Student: The target is KhpA, a bacterial RNA-binding protein: MTPPRKPTCQTPTTRNSPDPIGEWSVKELVEYIAKLLVDSPDEVSVGEGLVGRTTIIELSVAPDDLGQVIGRQGRTARALRTVLAAAAARENGKAVLEIVE

The starting binder is an antibody Fv: VH: QVQLQQPGAELVQPGTSVRLSCKASGYRFNNYIMHWVKQRPGQGLEWIGEIAIWNDNINYNEKFKTKATLTVDKSSSTAYMQLSSLTSEDSAVYYCTRDHLEVGPFEYWGQGTLVTVSA VL: DIQMTQSPASLSASVGETVTITCRASGNIGDKLAWYQQKQGKSPQLLVYNADKLADGVPSRFSGSESGTQYSLKINSLQPEDFGSYYCQHPGDDTYTFGSGTKLELK

The predicted pose of the binder on its target:
């Protein structure tokens, strides 16, 4: 179901609404994905810092959820890092993921 | 401290099955992968397979796909390997071993169970 | 599938000597190479992971290195407790292939 369009101050029918997902920060993207991967989404916490021009995303999960985020041979963590790097590059930036225990 | 406890020995008849146990302690069992390794007397190491504890996902070495069955009991933090249709070629020490978090090499090893298949 | 060719099969040396054991991978595995030590009658123990990183508690006289598809384990100034068998392993590509092993014996 599509929400009603918000009126503008003039009568011209101009479409100005951006797509919602395209506005997510890299921090919000990581948080969303991590909550889908784990058994305890309420214990997901994502921190953000900056070292030089690189954004550092720190992901924390419940202690028993670490395996779900890392995955076999680190494949899930590597996929998450790839998605993060791509999202940051779309904004002409760099980001790295730190998974903390 | 991380410990993987295995029975020392099993004496079994040809054509039967045996289930080997590996009881884990000292770490969060759900976060790791358990591997099994075979070593015949005086021989090298052979990887049998792995089981990811958090979702029971299993990968086997093709050589062992019809020989070994991996399972886990999360409530007792115990991994199991059943060996079927035993022959003298199955006489060996069998190790359980836990991966290194994220990087994959086998960081902790059980003491091994010596399986002897004798007529 | 990646094959690991380990050499030598056996090696005799005296306490205080320096030895090198090698593994060659049949294809490009990068730094995904581990070394294990197994003393007679005991479980294997991890010595080196990611080609050149020492596992916790491993003495600094052990070192790993890589050059192309060749991987080396060097043991400086052998101690009595270093005699036993050594295995390389590629812990990846869903095969976890081990080398055939090197038995290090007291001369």
């Amino acid at each position: 179901m599509t929400p009603p369009r918000k009126p503008t101050c003039q009568t011209p029918t101009t479409r100005n609404s951006p797509d919602p997902i395209g506005e997510w920060s890299v921090k919000e993207l990581v948080e969303y994905i991590a909550k889908l991967l784990v058994d305890s989404p309420d214990e997901v916490s994502v921190g953000e810092g900056l070292v030089g021009r690189t954004t550092i995303i720190e992901l924390s999960v419940a202690p028993d959820d670490l395996g779900q985020v890392i995955g076999r041979q680190g494949r899930t963590a590597r996929a998450l890092r790839t998605v993060l790097a791509a999202a940051a590059a779309r904004e002409n930036g760099k980001a790295v993921l730190e998974i903390v225990e | 401290q991380v410990q993987l406890q295995q029975p020392g020995a099993e004496l079994v008849q040809p054509g039967t099955s045996v289930r080997l146990s590996c009881k884990a302690s000292g770490y969060r069992f759900n976060n790791y992968i358990m591997h099994w390794v075979k070593q015949r007397p005086g021989q090298g190491l052979e990887w049998i397979g792995e089981i990811a504890i958090w979702n029971d996902n299993i990968n086997y070495n093709e050589k062992f796909k019809t020989k070994a069955t991996l399972t886990v009991d999360k409530s007792s933090s115990t991994a199991y390997m059943q060996l079927s249709s035993l022959t003298s070629e199955d006489s060996a020490v069998y190790y359980c071993t836990r991966d290194h978090l994220e990087v994959g090499p086998f960081e902790y090893w059980g003491q091994g169970t010596l399986v002897t298949v004798s007529a | 599938d990646i094959q690991m060719t380990q050499s030598p099969a056996s090696l005799s040396a005296s306490v205080g000597e320096t030895v090198t054991i090698t593994c060659r991978a049949s294809g490009n595995i990068g730094d995904k190479l581990a070394w294990y030590q197994q003393k007679q009658g005991k479980s294997p123990q991890l010595l080196v992971y990611n080609a050149d990183k020492l596992a916790d508690g491993v003495p600094s006289r052990f070192s790993g290195s890589e050059s192309g598809t060749q991987y080396s384990l060097k043991i400086n100034s052998l101690q009595p407790e270093d005699f036993g068998s050594y295995y390389c392993q590629h812990p990846g590509d869903d095969t976890y292939t081990f080398g055939s092993g090197t038995k290090l014996e007291l001369k």

Where do they meet?

Tutor: The site spans helical target residues between Pro63 and Arg81, a loop from Gly71 to Gly74, and Glu101. All structures and outcomes here are computational predictions, not assay results. Numbering is sequential along each chain, and binder residues are marked heavy or light. Each step is compared with the reference, the best design so far.

Student: Heavy Arg28 rests on target Pro63 and forms a salt bridge with Asp64, while light Asp94 bridges to target Arg75. Is predicted binding better with heavy R28N and light D94R?

Tutor: No, worse, and no reliable pose emerges. Both charge pairs are removed, which probably matters, though their costs can't be separated.

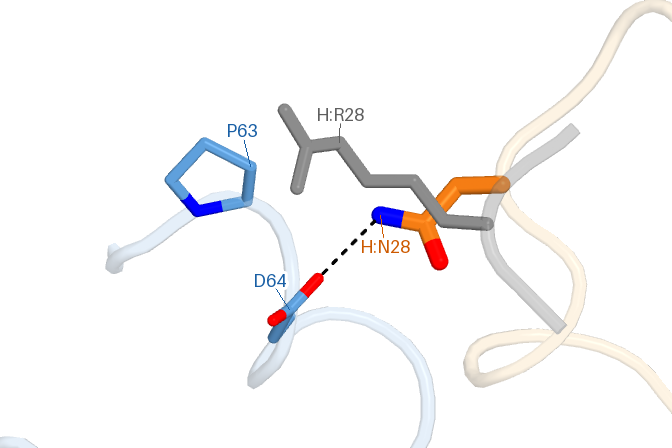
Heavy R28N beside target Pro63 and Asp64, with the old side chain gray, the new one orange and target residues blue. Throughout, dashed lines are the polar contacts of just the one model drawn; only those that persist from model to model count as bonds in the text.

Student: Heavy Asn31 hydrogen-bonds to the target backbone at Pro63, Leu66 and Gly67. Heavy Trp54 lies against target Gly67, Gln68, Gly71 and Arg72. Do heavy R28I, N31S and W54L together lose or gain predicted affinity?

Tutor: They lose a great deal, and the pose is uncertain. Smaller side chains may leave all these contacts unmade.

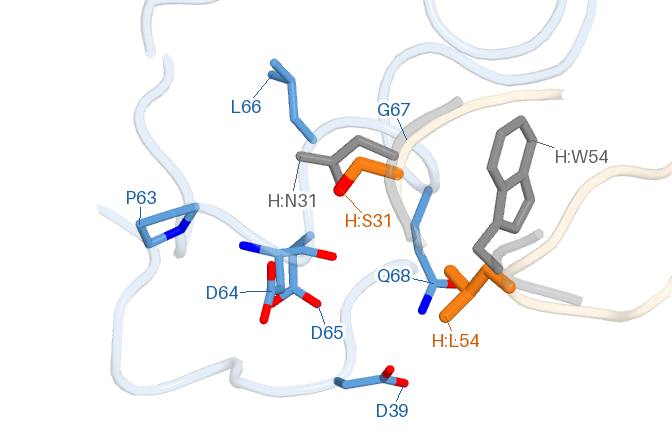
Heavy W54L and N31S, laid onto the reference pose, near target Pro63 through Gln68.

Student: Assume only heavy N31D is introduced, at that backbone-binding asparagine. Is binding predicted to drop?

Tutor: Yes, sharply, with no dependable pose. Aspartate has nearly the same shape but lacks the amide's hydrogen-bond donor, and brings negative charge near target Asp64. The chemistry here seems to matter beyond size.

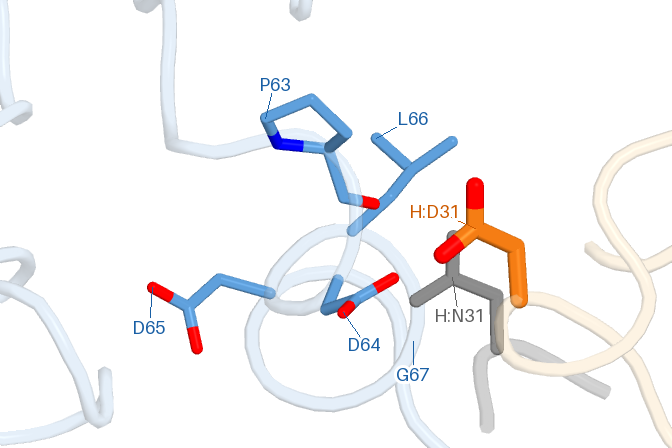
Heavy N31D with target Pro63 through Gly67.

Student: How do heavy R28T and W54Y fare in the predictions, replacing the partner of target Asp64 and the ring over target Gly67 and Gly71?

Tutor: Far worse, and the binder can't be placed reliably. Glycines expose backbone that a broad indole may cover better than tyrosine does, but the missing arginine could also be responsible.

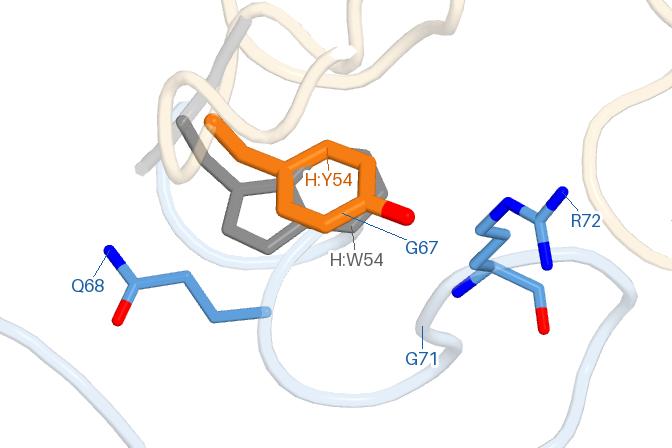
Heavy W54Y with target Gly67, Gln68, Gly71 and Arg72.

Student: Heavy Leu101 nestles against target Leu66 and Ile70. Would heavy L101F be expected to hold the target more firmly?

Tutor: No, much less firmly, and the pose is unresolved. Phenylalanine is hydrophobic too, so its rigid, bulky ring is the likely problem.

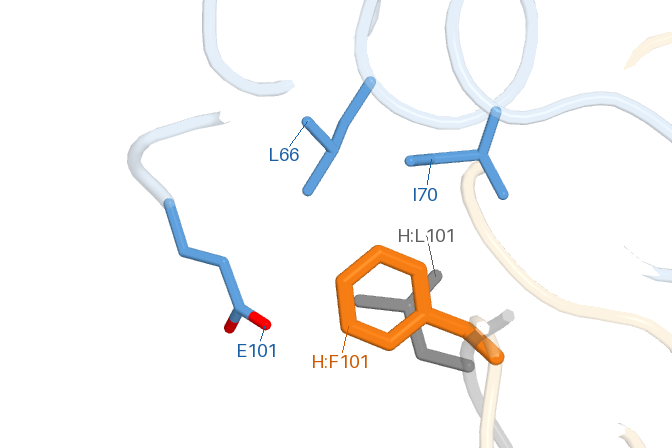
Heavy L101F with target Leu66, Ile70 and Glu101.

Student: Heavy Glu50 leans on target Arg72 and forms a salt bridge with it. Is predicted binding lost with heavy E50D?

Tutor: No, there is a large gain, and this becomes the reference. The bridge survives, and the backbones of light Gly92 and Asp93 gain hydrogen bonds to target Gln73 and Arg75, respectively. The shorter acid may let the light chain settle closer.

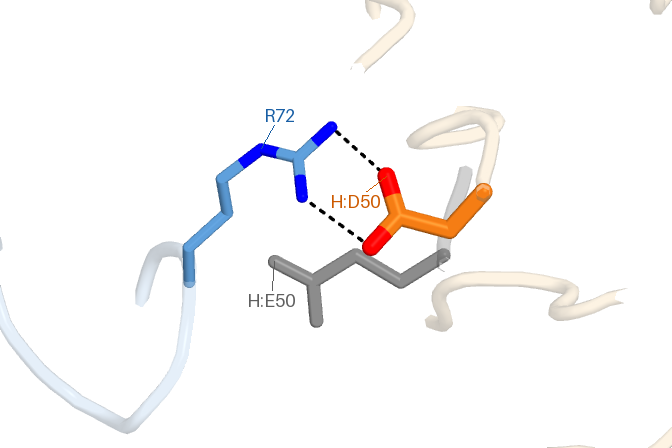
Heavy E50D with target Arg72.

Student: Heavy Asn31 grips target backbone, heavy Gly104 grazes target Gln73, and light Gly92 has that new bond. Is predicted binding better with heavy N31K, heavy G104T and light G92N?

Tutor: No, far worse, with no trustworthy pose. Lysine can't copy the amide's geometry, and side chains replacing the glycines may crowd the target loop.

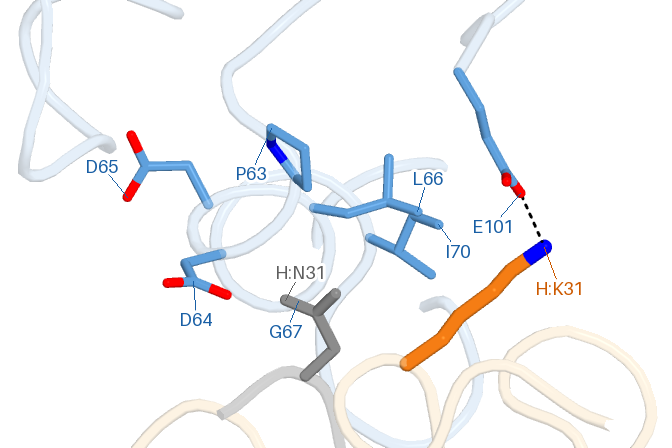
Heavy N31K near target Pro63 through Gly67, Ile70 and Glu101.

Student: Heavy Ile33 touches target Arg72, as Trp54 on the same chain does. Do heavy N31V, I33D and W54H lose or gain predicted affinity?

Tutor: They lose heavily, and the pose is unclear. An acid near arginine sounds attractive, but any benefit could be swamped: valine's side chain can't hydrogen-bond, and histidine covers less surface than tryptophan.

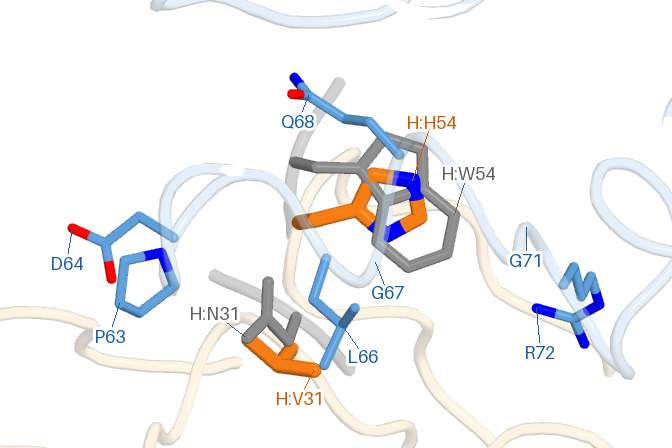
Heavy N31V and W54H near target Pro63, Asp64, Gly67, Gln68, Gly71 and Arg72.

Student: Heavy Asp50 bridges to target Arg72, which heavy Asn57 hydrogen-bonds through both side chain and backbone. Assume heavy D50S and N57S are introduced. Is binding predicted to drop?

Tutor: Yes, steeply. Heavy Ser50 makes a hydrogen bond in place of the salt bridge, and heavy Ser57 keeps only the backbone bond. Small neutral groups probably hold this arginine less well.

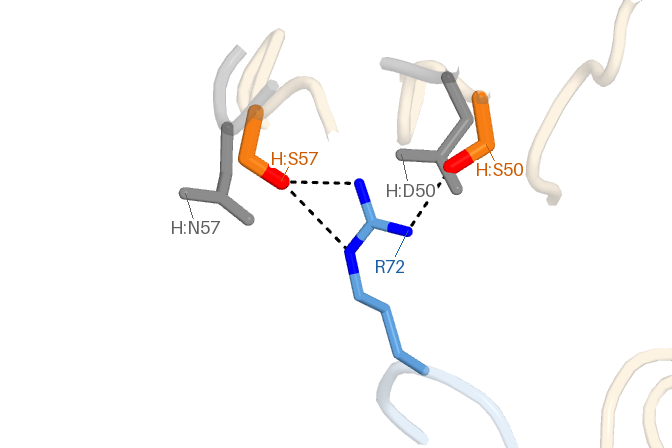
Heavy N57S and D50S with target Arg72.

Student: Heavy Leu101 now rests on target Ile70, with heavy Asn31 and Trp54 placed as before. How do heavy N31Y, W54L and L101W fare in the predictions?

Tutor: Far worse, with no credible pose. Two rings arrive where smaller residues fit and another is removed, so any of the three could spoil the match in shape.

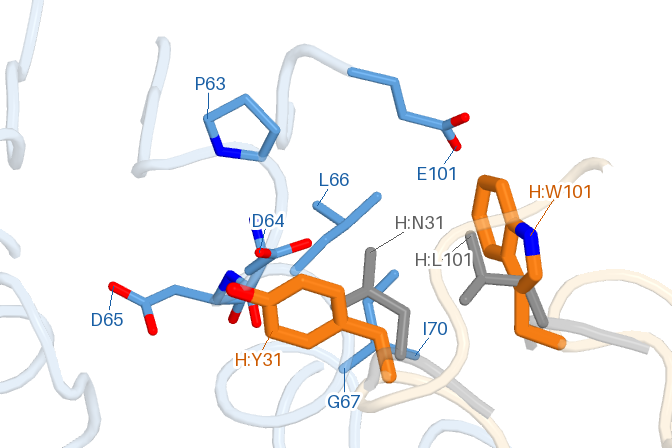
Heavy N31Y and L101W, laid onto the reference pose, near target Pro63 through Gly67, Ile70 and Glu101.

Student: Light Pro91 brushes target Gln73, and the backbone of light Asp93 bonds to target Arg75. Would light P91L and D93R be expected to hold on more firmly?

Tutor: Yes, more firmly, and both carry forward. Light Leu91 still makes only glancing contact. Light Arg93 keeps the backbone bond and lies against target Arg75 despite their like charges, while light Asp94 loses its salt bridge. Added packing may help, but the contacts don't clearly explain the gain.

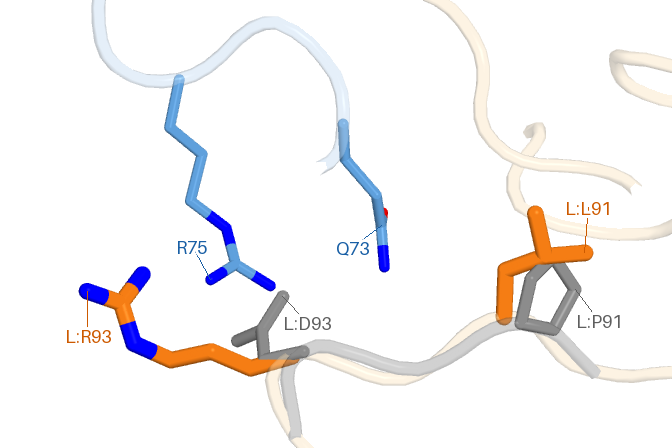
Light D93R and P91L with target Gln73 and Arg75.

Student: Heavy Asn30 bonds to the backbone of target Asp64, and heavy Gly104 skims target Gln73. Heavy Leu101 now touches target Gly67, Ile70 and Gly71, with backbone bonds to Gln73 and Gly74. Is predicted binding lost with heavy N30T, L101V and G104S?

Tutor: Yes, it declines greatly. Heavy Thr30 bonds to target Asp64 and the light Asp94 bridge returns. But heavy Val101 touches only target Ile70, heavy Ser104 has no steady contact, and heavy Glu102 loses its backbone bond to target Gly74. Heavy CDR3 may sit less snugly.

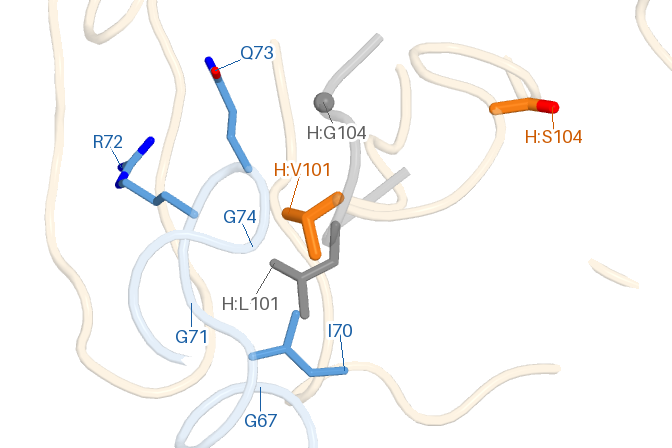
Heavy L101V and G104S with target Gly67 and Ile70 through Gly74.

Student: Heavy Asn30 and Leu101 keep those reference contacts, and heavy Ile51 hardly reaches target Arg72. Is predicted binding better with heavy N30R, I51T and L101K?

Tutor: Yes, better, and all three enter the reference. Heavy Arg30 only grazes target Asp64, heavy Thr51 has no stable contact, and the light Asp94 bridge is restored. Heavy Lys101 lies against target Leu66 and Ile70. Its slender, flexible chain may fit where rings or a short branch don't, though no mutation can take sole credit.

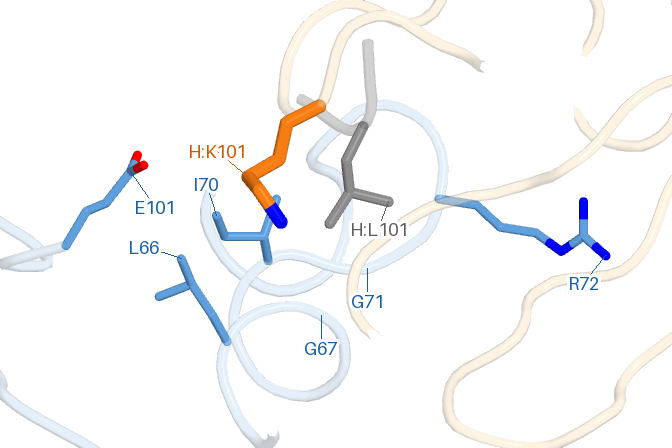
Heavy L101K near target Leu66, Gly67, Ile70, Gly71, Arg72 and Glu101.

Student: Heavy Asp50 still pairs with target Arg72. Does heavy D50E lose or gain predicted affinity?

Tutor: It loses affinity. Glutamate keeps the bridge and adds packing, and light Gly92 gains a backbone bond to target Arg75. However, heavy Asn57 loses its backbone bond to target Arg72, and the light Asp94 bridge goes. The extra length probably displaces neighboring contacts.

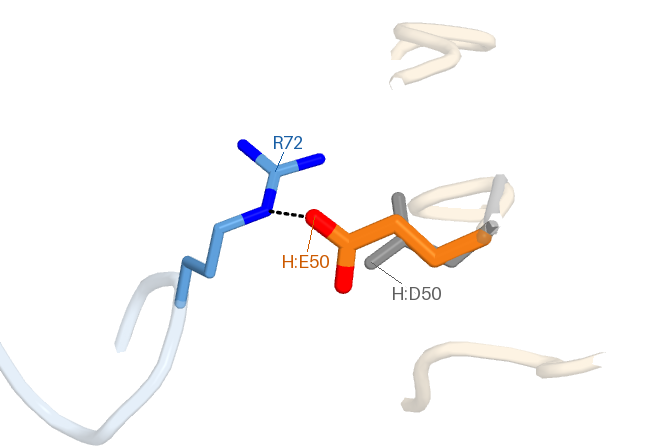
Heavy D50E with target Arg72.

Student: Heavy Arg28 bridges to target Asp64, heavy Arg30 grazes it, and heavy Lys101 rests on target Leu66 and Ile70. Assume heavy R28Y, R30Q and K101Y are introduced. Is binding predicted to drop?

Tutor: Yes, by a lot. Heavy Tyr28 keeps target Pro63 but has no salt bridge, and heavy Gln30 bonds to the backbone of target Asp64. Heavy Tyr101 touches target Ile70 and hydrogen-bonds to target Glu101, but leaves Leu66. The new bonds apparently can't offset the lost bridge and altered packing.

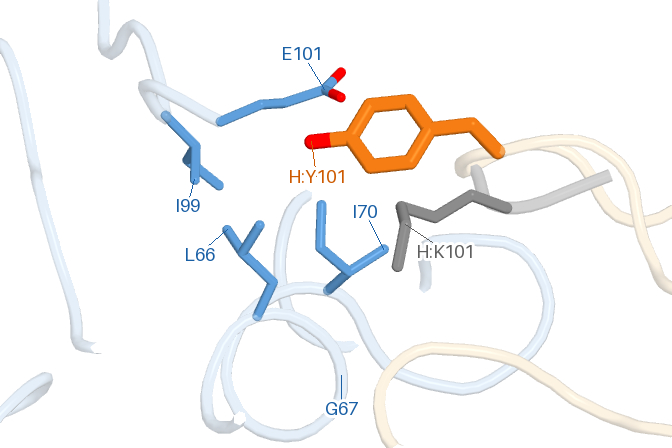
Heavy K101Y near target Leu66, Gly67, Ile70, Ile99 and Glu101.

Student: Which design is best overall?

Tutor: The one carrying heavy N30R, E50D, I51T and L101K with light P91L and D93R. It has a confidently modelled interface and is predicted to bind far better than the start: VH: QVQLQQPGAELVQPGTSVRLSCKASGYRFRNYIMHWVKQRPGQGLEWIGDTAIWNDNINYNEKFKTKATLTVDKSSSTAYMQLSSLTSEDSAVYYCTRDHKEVGPFEYWGQGTLVTVSA VL: DIQMTQSPASLSASVGETVTITCRASGNIGDKLAWYQQKQGKSPQLLVYNADKLADGVPSRFSGSESGTQYSLKINSLQPEDFGSYYCQHLGRDTYTFGSGTKLELK

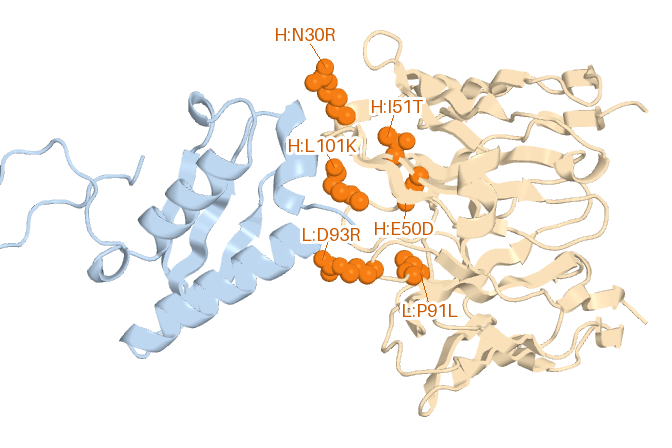
The final complex, with the target pale blue, the binder pale orange and side chains that differ from the start as orange spheres.

Student: What does this target want from a binder?

Tutor: The predictions favor a short acid at heavy 50 for target Arg72, supported by heavy Asn57 and Ile33, and a neutral amide at heavy 31 for the backbone around target Leu66. At heavy 101, they favor leucine or lysine against target Ile70.

They also favor keeping heavy Arg28 opposite target Asp64 and heavy Trp54 over the target's glycines, though neither is changed alone. Heavy Glu102, never varied, pairs with target Arg81. Light residues 92 to 94 and light Tyr96 engage target Gln73 and Arg75, partly through backbone, and arginine is accepted at light 93.

The predictions argue against replacing heavy Asn31, lengthening the acid at heavy 50 or putting a ring at heavy 101. Combinations that shrink heavy Trp54 or add a side chain at heavy Gly104 fare poorly too.